Interviewer: The target is holo-[acyl-carrier-protein] synthase from a Gammaproteobacteria bacterium.

Target sequence: MIIGTGIDIVEIDRFKKIKDLKGIAKKILHTNELEEFNKKVKDQTIFLAKKFAFKEAFVKALGTGFREPYYLDRIEIIKDKLGKPSIIAHEEAKKEFEDLGITKAHVSLSDTENYVVAFVVLET

Starting antibody Fv, each chain numbered sequentially: VH: EVQLQQSGAELVRPGASVKLSCTTSGFSVTNFIIHWVKQRPEQGLEWIGRLNPRRGRLKYDPKFQGKATITVDTSSNTAYLHLSSLTSEDTAVYYCDGDHVQEDKDYWGPGTSVTVSS VL: DIVMTQSPSSLTVTTGEKVTMTCKSSQSLYMNNGNKFSVTWYQQKPGQSPKLLIYWTFVRHSGVPDRFTGSGSGTDFTLSISGVQAEDLAVYYCQNPSRNPSTFGAGTKLELK

Computed backbone of the complex, before any changes:
Amino acid sequence: MIIGTGIDIVEIDRFKKIKDLKGIAKKILHTNELEEFNKKVKDQTIFLAKKFAFKEAFVKALGTGFREPYYLDRIEIIKDKLGKPSIIAHEEAKKEFEDLGITKAHVSLSDTENYVVAFVVLET
Amino acid sequence: EVQLQQSGAELVRPGASVKLSCTTSGFSVTNFIIHWVKQRPEQGLEWIGRLNPRRGRLKYDPKFQGKATITVDTSSNTAYLHLSSLTSEDTAVYYCDGDHVQEDKDYWGPGTSVTVSS
Amino acid sequence: DIVMTQSPSSLTVTTGEKVTMTCKSSQSLYMNNGNKFSVTWYQQKPGQSPKLLIYWTFVRHSGVPDRFTGSGSGTDFTLSISGVQAEDLAVYYCQNPSRNPSTFGAGTKLELK
Repeated sequence: MIIGTGIDIVEIDRFKKIKDLKGIAKKILHTNELEEFNKKVKDQTIFLAKKFAFKEAFVKALGTGFREPYYLDRIEIIKDKLGKPSIIAHEEAKKEFEDLGITKAHVSLSDTENYVVAFVVLET
Repeated sequence: EVQLQQSGAELVRPGASVKLSCTTSGFSVTNFIIHWVKQRPEQGLEWIGRLNPRRGRLKYDPKFQGKATITVDTSSNTAYLHLSSLTSEDTAVYYCDGDHVQEDKDYWGPGTSVTVSS
Repeated sequence: DIVMTQSPSSLTVTTGEKVTMTCKSSQSLYMNNGNKFSVTWYQQKPGQSPKLLIYWTFVRHSGVPDRFTGSGSGTDFTLSISGVQAEDLAVYYCQNPSRNPSTFGAGTKLELK
């Protein structure tokens, strides 16, 4: 049963204008994602825009409100060997998943030159 | 159009109780995390607590435990703040603040003035 | 409780100037002793309800002009207004939005000459 859905659209140019991109990355990325971000030379802006879109869509699907971002750095978005994205919930986010009975999180992303769209479905 | 509507001003005596309301329009109250915020005259903002109606989750500032009770009636799209054992310290404007769970939008009610006087 | 200390308590500036105000938390605003989280900024104009400006330290809320910029990390957070306008007359509050209890700073009052 679906208990939540969320969608978010992100304009990539807004991330190009951020002066402290690394500071923002530290606030919203899981430590494994931050390590990956730090290894990128040319693609840091796009990487962060995609992760931000997923995290926003995830918060909307969870339904906890956007001002209490307890889980942004506790959610890791990973890809399988075929490039399909998925979510790993860590620590407090994992407990929230268990409390809500969440057994699966489905994610999808699409992008153009200018925009990223992320979609999240949470089911029990 | 989305709005949070709050009940009218209250003039009450010390020791009494009051129940303030916050009604959502445009969306069901279950689409919001409802926060309550106190502002005493010429002072700053003070967070009282929040309710997630969809998840049934409540959180209070410990200073308001026993003073404030936050409830919701989903059939009327109305959140409530009940204040008990009123004193002059409770004289303030009380805001409801709706954090929409599906959008990046935050809505504030106009506030309800509560005056506690003998 | 986390104390949010804002400075200065008031500012008087002319239109077109850049304004910077700060918010310092008494502890690092990390979730669960190692997690990072964000500060929230509000604007309250005279006689009005507060209005959300910035969440997650740096994200402008819908409809907030580009002249408002949030930044910071650890215990030190900043709200900047580039090219202050007459309609920016307000008190600005920072908030610890996620630690229990949530706490506000005392505010910075912006006045125009």

Designer: Every structure and binding outcome here is a computed prediction, not a measurement.

Interviewer: What does H:R50V/H:D99V/L:M31A/L:W56Y do, with H: and L: marking the antibody's heavy and light chains?

Designer: Predicted binding stays level. The target's residues, which carry no prefix, lose several partners: Glu68 and Arg67 lose salt bridges to H:Arg50 and H:Asp99, and Tyr70 loses L:Met31. However, L:Tyr56 in CDR-L2 keeps the tryptophan's contacts and adds a hydrogen bond to Glu56. Gains may offset losses, and the starting design remains the template.

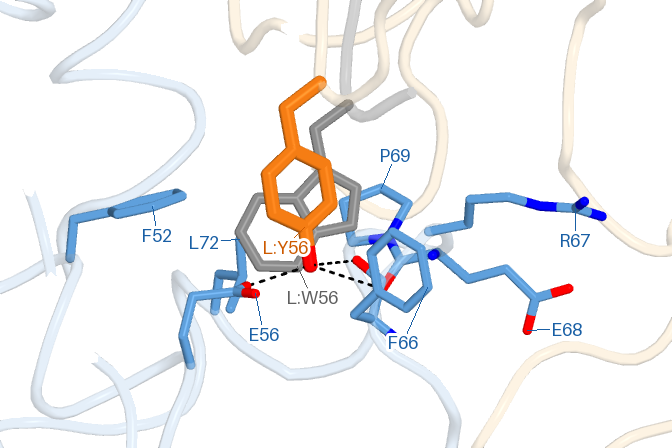
L:W56Y near Phe52, Glu56 and Phe66, with the old side chain gray, the new one orange and target residues blue. Dashes in these pictures mark polar contacts in a single prediction; some don't hold up in repeat predictions, and the text doesn't count them.

Interviewer: And H:V101T, in CDR-H3?

Designer: The prediction hardly moves. Threonine is about valine's size and rests against Gly63 just as valine does, so its hydroxyl apparently adds little.

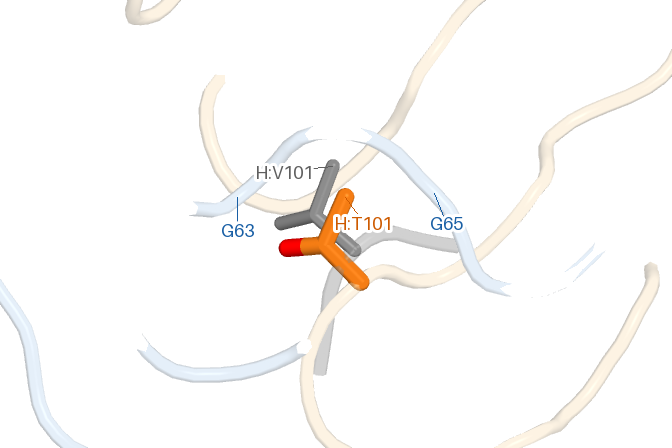
H:V101T beside Gly63 and Gly65.

Interviewer: How does H:D99Q/L:N35S fare?

Designer: It is predicted to improve binding and becomes the template. H:Gln99 still lies along Gly65, Phe66 and Arg67, though without aspartate's salt bridge and backbone hydrogen bonds. In CDR-L1, L:Ser35 hydrogen-bonds to Arg74, where asparagine had no stable contact. Either substitution could be responsible.

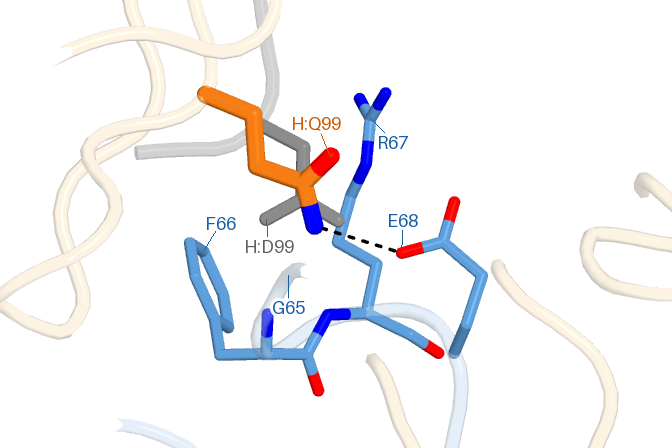
H:D99Q with Gly65, Phe66, Arg67 and Glu68.

Interviewer: What about L:M31L, in CDR-L1?

Designer: Computed binding is about the same. Leucine replaces methionine's hydrophobic contact with Tyr70. The loop's hydrogen bonds to Arg74 disappear, seemingly at little cost.

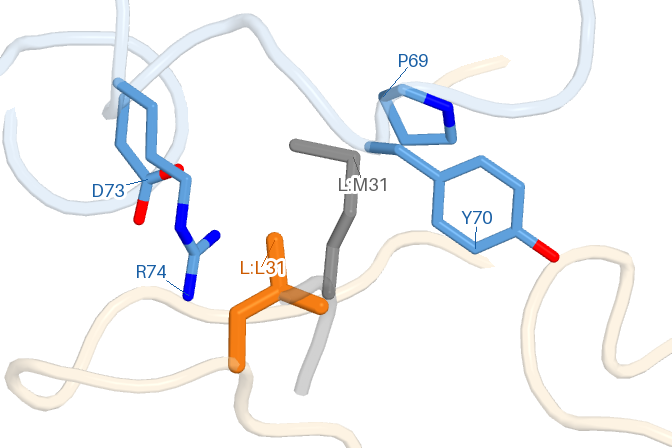
L:M31L near Pro69 and Tyr70, with the old binder laid onto the new pose.

Interviewer: And H:Q102N/L:V59L?

Designer: That design comes out behind in the prediction. The shorter H:Asn102 in CDR-H3 loses glutamine's hydrogen bond to the Thr5 backbone. L:Leu59 still meets Phe52, but its neighbor L:Phe58 no longer does, and L:Tyr55 loses its bond to Glu56. The larger leucine may crowd this patch.

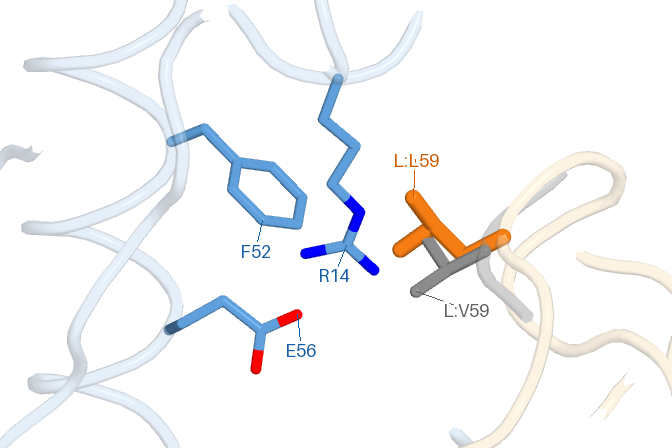
L:V59L with Arg14, Phe52 and Glu56.

Interviewer: What happens with H:R50I/H:V101Q/L:N32I/L:S35E?

Designer: Computed binding goes down sharply. H:Ile50 loses arginine's faint contact with Thr64 and Glu68, H:Gln101 only grazes Gly63, and L:Ile32 draws away from Glu92. L:Glu35 loses serine's bond to Arg74, despite its complementary charge. The blame cannot be assigned to any one substitution.

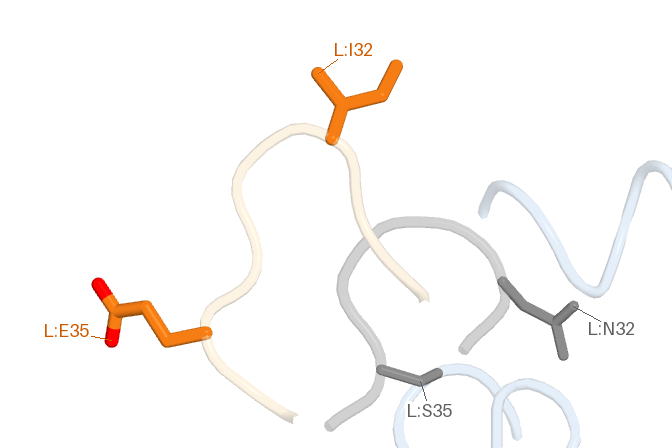
L:N32I/L:S35E, with the old binder laid onto the new pose and no target residue close enough to draw.

Interviewer: How about L:K36M/L:R60H?

Designer: Predicted binding is essentially unchanged. L:Met36 in CDR-L1 skims Lys27, much as lysine did. L:His60 in CDR-L2 gains a hydrogen bond to Arg14, which arginine only brushed, but the template stays.

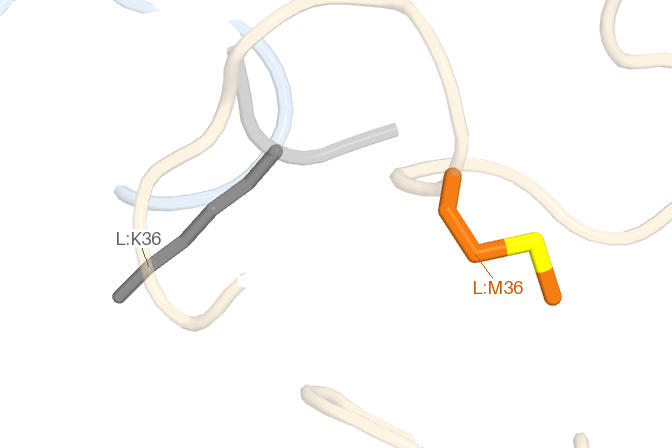
L:K36M, with the old binder laid onto the new pose and no target residue close enough to draw.

Interviewer: And L:V59D?

Designer: It is predicted to impair binding severely, and the complex can no longer be modelled reliably. Valine sat against Phe52 on a target helix. Aspartate probably pays to bury a charge against that ring, with the acidic Glu56 nearby.

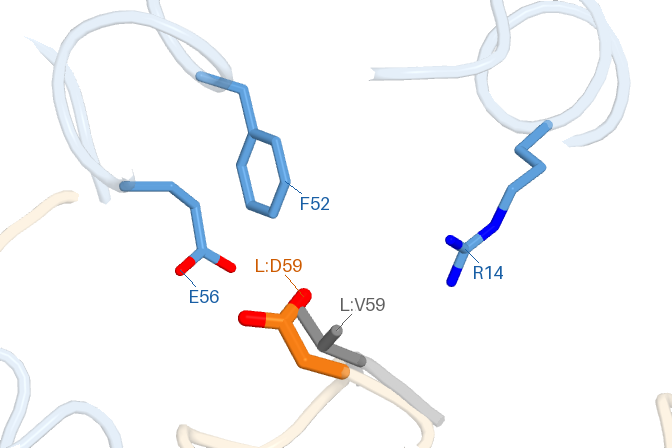
L:V59D laid onto the earlier design's pose, near Arg14, Phe52 and Glu56.

Interviewer: What does H:R55I do in CDR-H2?

Designer: The design is predicted to bind more weakly. Arginine donates hydrogen bonds to the backbone of Ile3 and Leu62. Isoleucine has neither the reach nor the donors and merely grazes Thr64, which likely explains the loss.

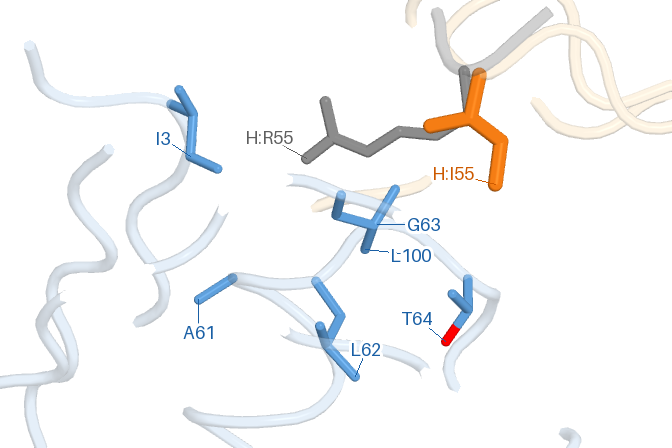
H:R55I with Ile3, Leu62 and Thr64.

Interviewer: And H:Q102N by itself?

Designer: It ties with the template in the prediction. This time asparagine keeps glutamine's hydrogen bond to the Thr5 backbone. That points to L:V59L, or the combination, as the cause of the pair's earlier setback.

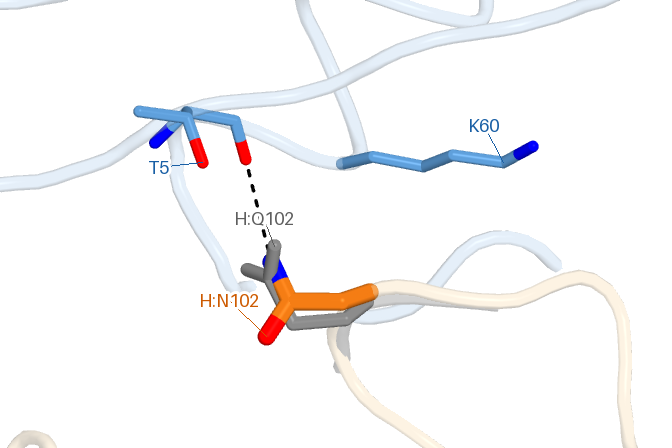
H:Q102N beside Thr5 and Lys60.

Interviewer: What about H:H100G/L:G34P/L:Y55V/L:H61Y?

Designer: It comes out far behind in the prediction, with no trustworthy placement on the target. In the template, H:His100 and L:Gly34 make only marginal contact, while L:His61 and the framework residue L:Tyr55 lie against Phe66. The tyrosine also hydrogen-bonds to Glu56, so its loss is a plausible but unproven cause.

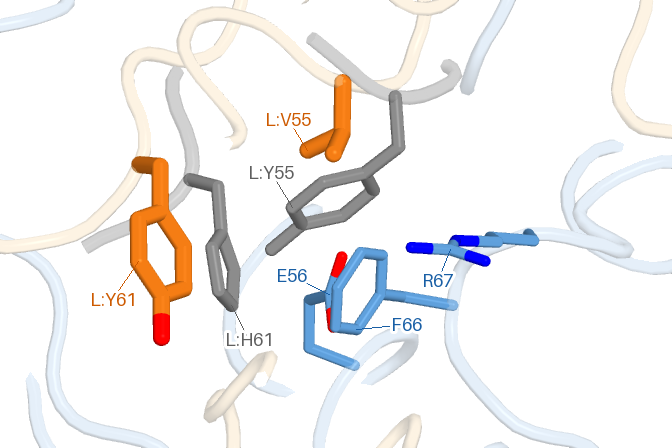
L:Y55V/L:H61Y with Glu56, Phe66 and Arg67.

Interviewer: And L:Y55D?

Designer: Computed binding goes down steeply, and again the model finds no dependable arrangement. Aspartate removes the ring that covers Phe66 and puts a negative charge near Glu56. So a substitution here alone is enough to upset the predicted interface.

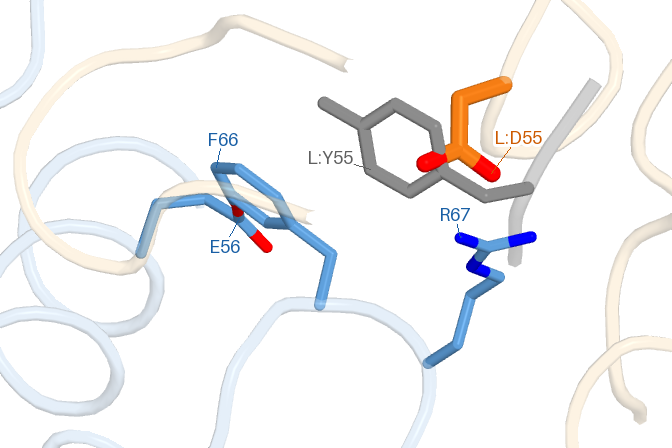
L:Y55D with Glu56, Phe66 and Arg67.

Interviewer: How does H:N52Q/H:V101L/L:T40G/L:F58Y fare?

Designer: It is predicted to bind far more weakly, and its position is too uncertain to read new contacts. In the template, H:Asn52 and H:Val101 both meet Gly63, L:Thr40 brushes Arg67, and L:Phe58 sits against Ile24 and Phe52. Larger side chains may not fit these spots, and glycine may loosen CDR-L1, but the effects cannot be separated.

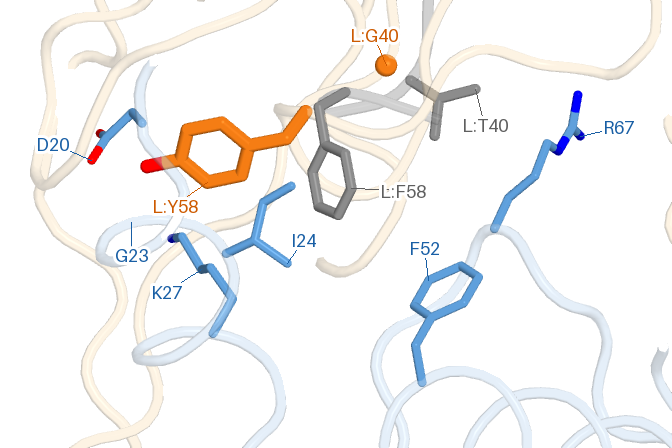
L:F58Y/L:T40G with Ile24, Lys27, Phe52 and Arg67.

Interviewer: And H:Q102N/L:N33S/L:G34P/L:R60L?

Designer: Computed binding goes up, and this becomes the template. H:Asn102 keeps the Thr5 bond. L:Ser33 loses asparagine's backbone bond to Arg74, while L:Pro34 and L:Leu60 give up faint contacts. Elsewhere, H:Asp106 settles against Arg67 and L:Tyr55 against Glu56. Proline might stiffen CDR-L1, but the contacts offer no clear explanation.

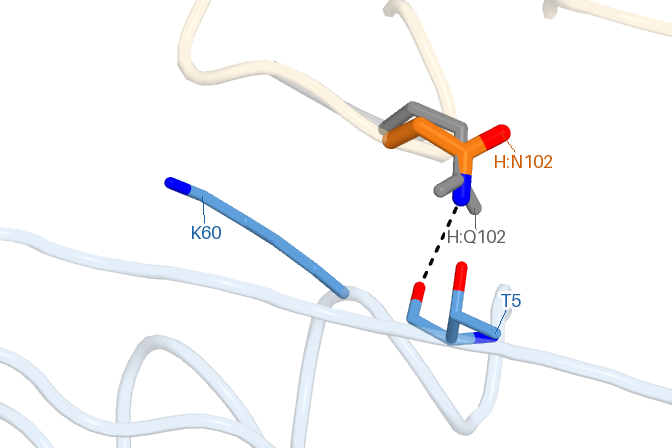
H:Q102N near Thr5 and Lys60.

Interviewer: What does L:S102Y do in CDR-L3?

Designer: The design is predicted to bind more tightly and becomes the template. Neither serine nor tyrosine holds a contact with the target, so the effect is presumably indirect. Elsewhere, H:Arg50 forms a salt bridge with Glu68 and L:Ser35 hydrogen-bonds to the Pro69 backbone, while L:Ser98 leaves Tyr70.

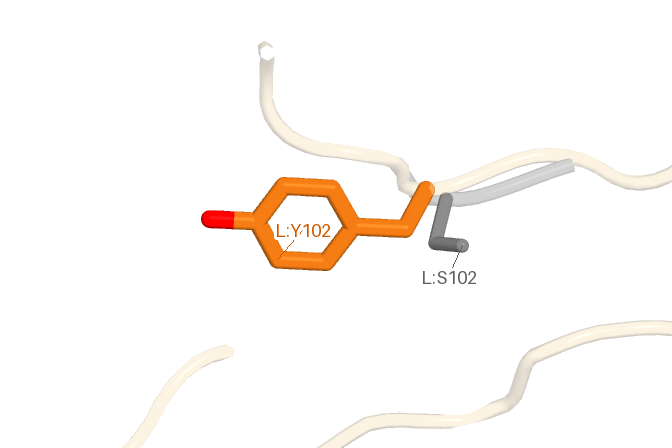
L:S102Y, with no target residue close enough to draw.

Interviewer: And H:D104Y, in CDR-H3?

Designer: It is predicted to impair binding greatly. Aspartate lies against Lys60 and Phe66, close to the like-charged Asp8 and Glu56. Tyrosine removes that repulsion and adds contacts with Glu56 and Val59, yet H:Gln99 loses a bond to Glu68 and CDR-L1 loses bonds to Asp73 and Arg74. The bulky ring may shift the fit, or the charge near Lys60 may matter.

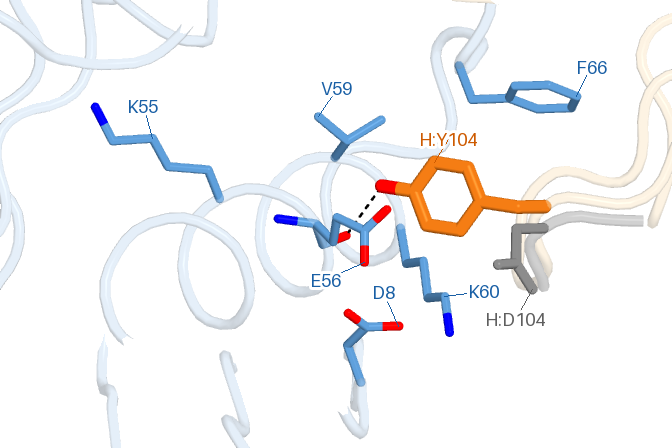
H:D104Y with Asp8, Glu56, Val59, Lys60 and Phe66.

Interviewer: What about H:D104S/H:D106N/L:S33T/L:Y55F?

Designer: In the prediction, it comes out far behind. H:Ser104 hydrogen-bonds to Glu56 but leaves Lys60, and H:Asn106 reduces a salt bridge with Arg67 to a hydrogen bond. L:Thr33 loses serine's bond to Asp73, and L:Phe55 keeps Phe66 but lacks the hydroxyl for Glu56. Several polar interactions weaken together, so none can be singled out.

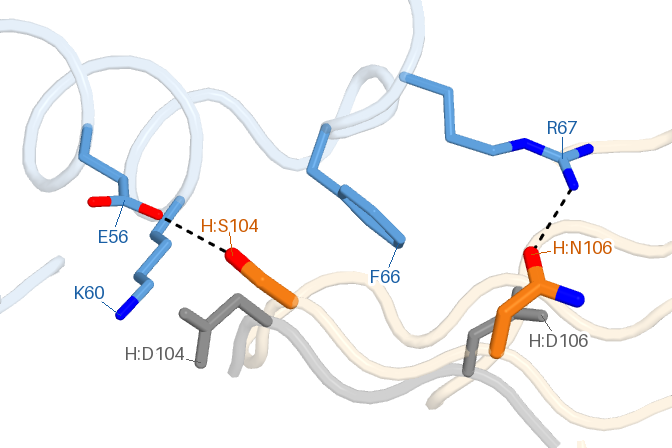
H:D104S/H:D106N with Glu56, Lys60, Phe66 and Arg67.

Interviewer: Which design is best overall?

Designer: The one carrying H:D99Q/H:Q102N/L:N33S/L:G34P/L:N35S/L:R60L/L:S102Y. It is predicted to bind far more tightly than the start, with a confidently modelled interface.

Its sequence: VH: EVQLQQSGAELVRPGASVKLSCTTSGFSVTNFIIHWVKQRPEQGLEWIGRLNPRRGRLKYDPKFQGKATITVDTSSNTAYLHLSSLTSEDTAVYYCDGQHVNEDKDYWGPGTSVTVSS VL: DIVMTQSPSSLTVTTGEKVTMTCKSSQSLYMNSPSKFSVTWYQQKPGQSPKLLIYWTFVLHSGVPDRFTGSGSGTDFTLSISGVQAEDLAVYYCQNPSRNPYTFGAGTKLELK

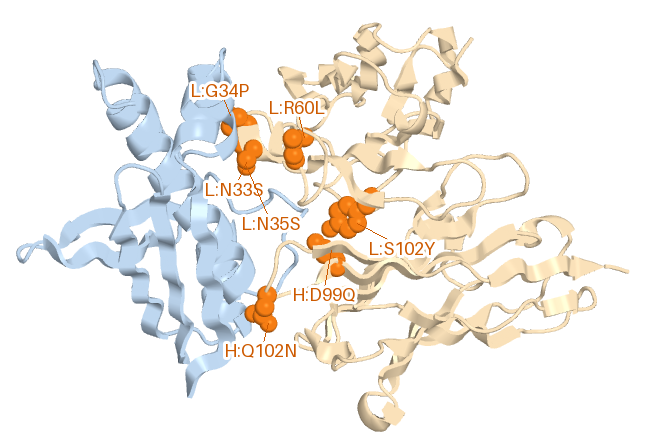
The final complex, with the target pale blue, the binder pale orange and side chains that differ from the start as orange spheres.

Interviewer: What does this target want from a binder?

Designer: The predictions favor covering Phe52, Glu56 and the loop around Phe66 with aromatic and hydrophobic side chains: tyrosine at L:55, whose hydroxyl reaches Glu56, rings at L:56 and L:58, and a compact valine at L:59. Around that patch they favor arginine at H:55 for the Ile3 and Leu62 backbone, and aspartate at H:104 beside Lys60.

The best design also holds Arg67 with H:Asp97 and H:Asp106, pairs Glu68 with H:Arg50 and H:Gln99, and meets Asp73 with CDR-L1 serines, though none of these is tested alone. Tyrosine at L:102 is favored even without direct contact.

The predictions disfavor aspartate at L:55 or L:59, isoleucine at H:55 and tyrosine at H:104, where extra contacts accompany much weaker computed binding.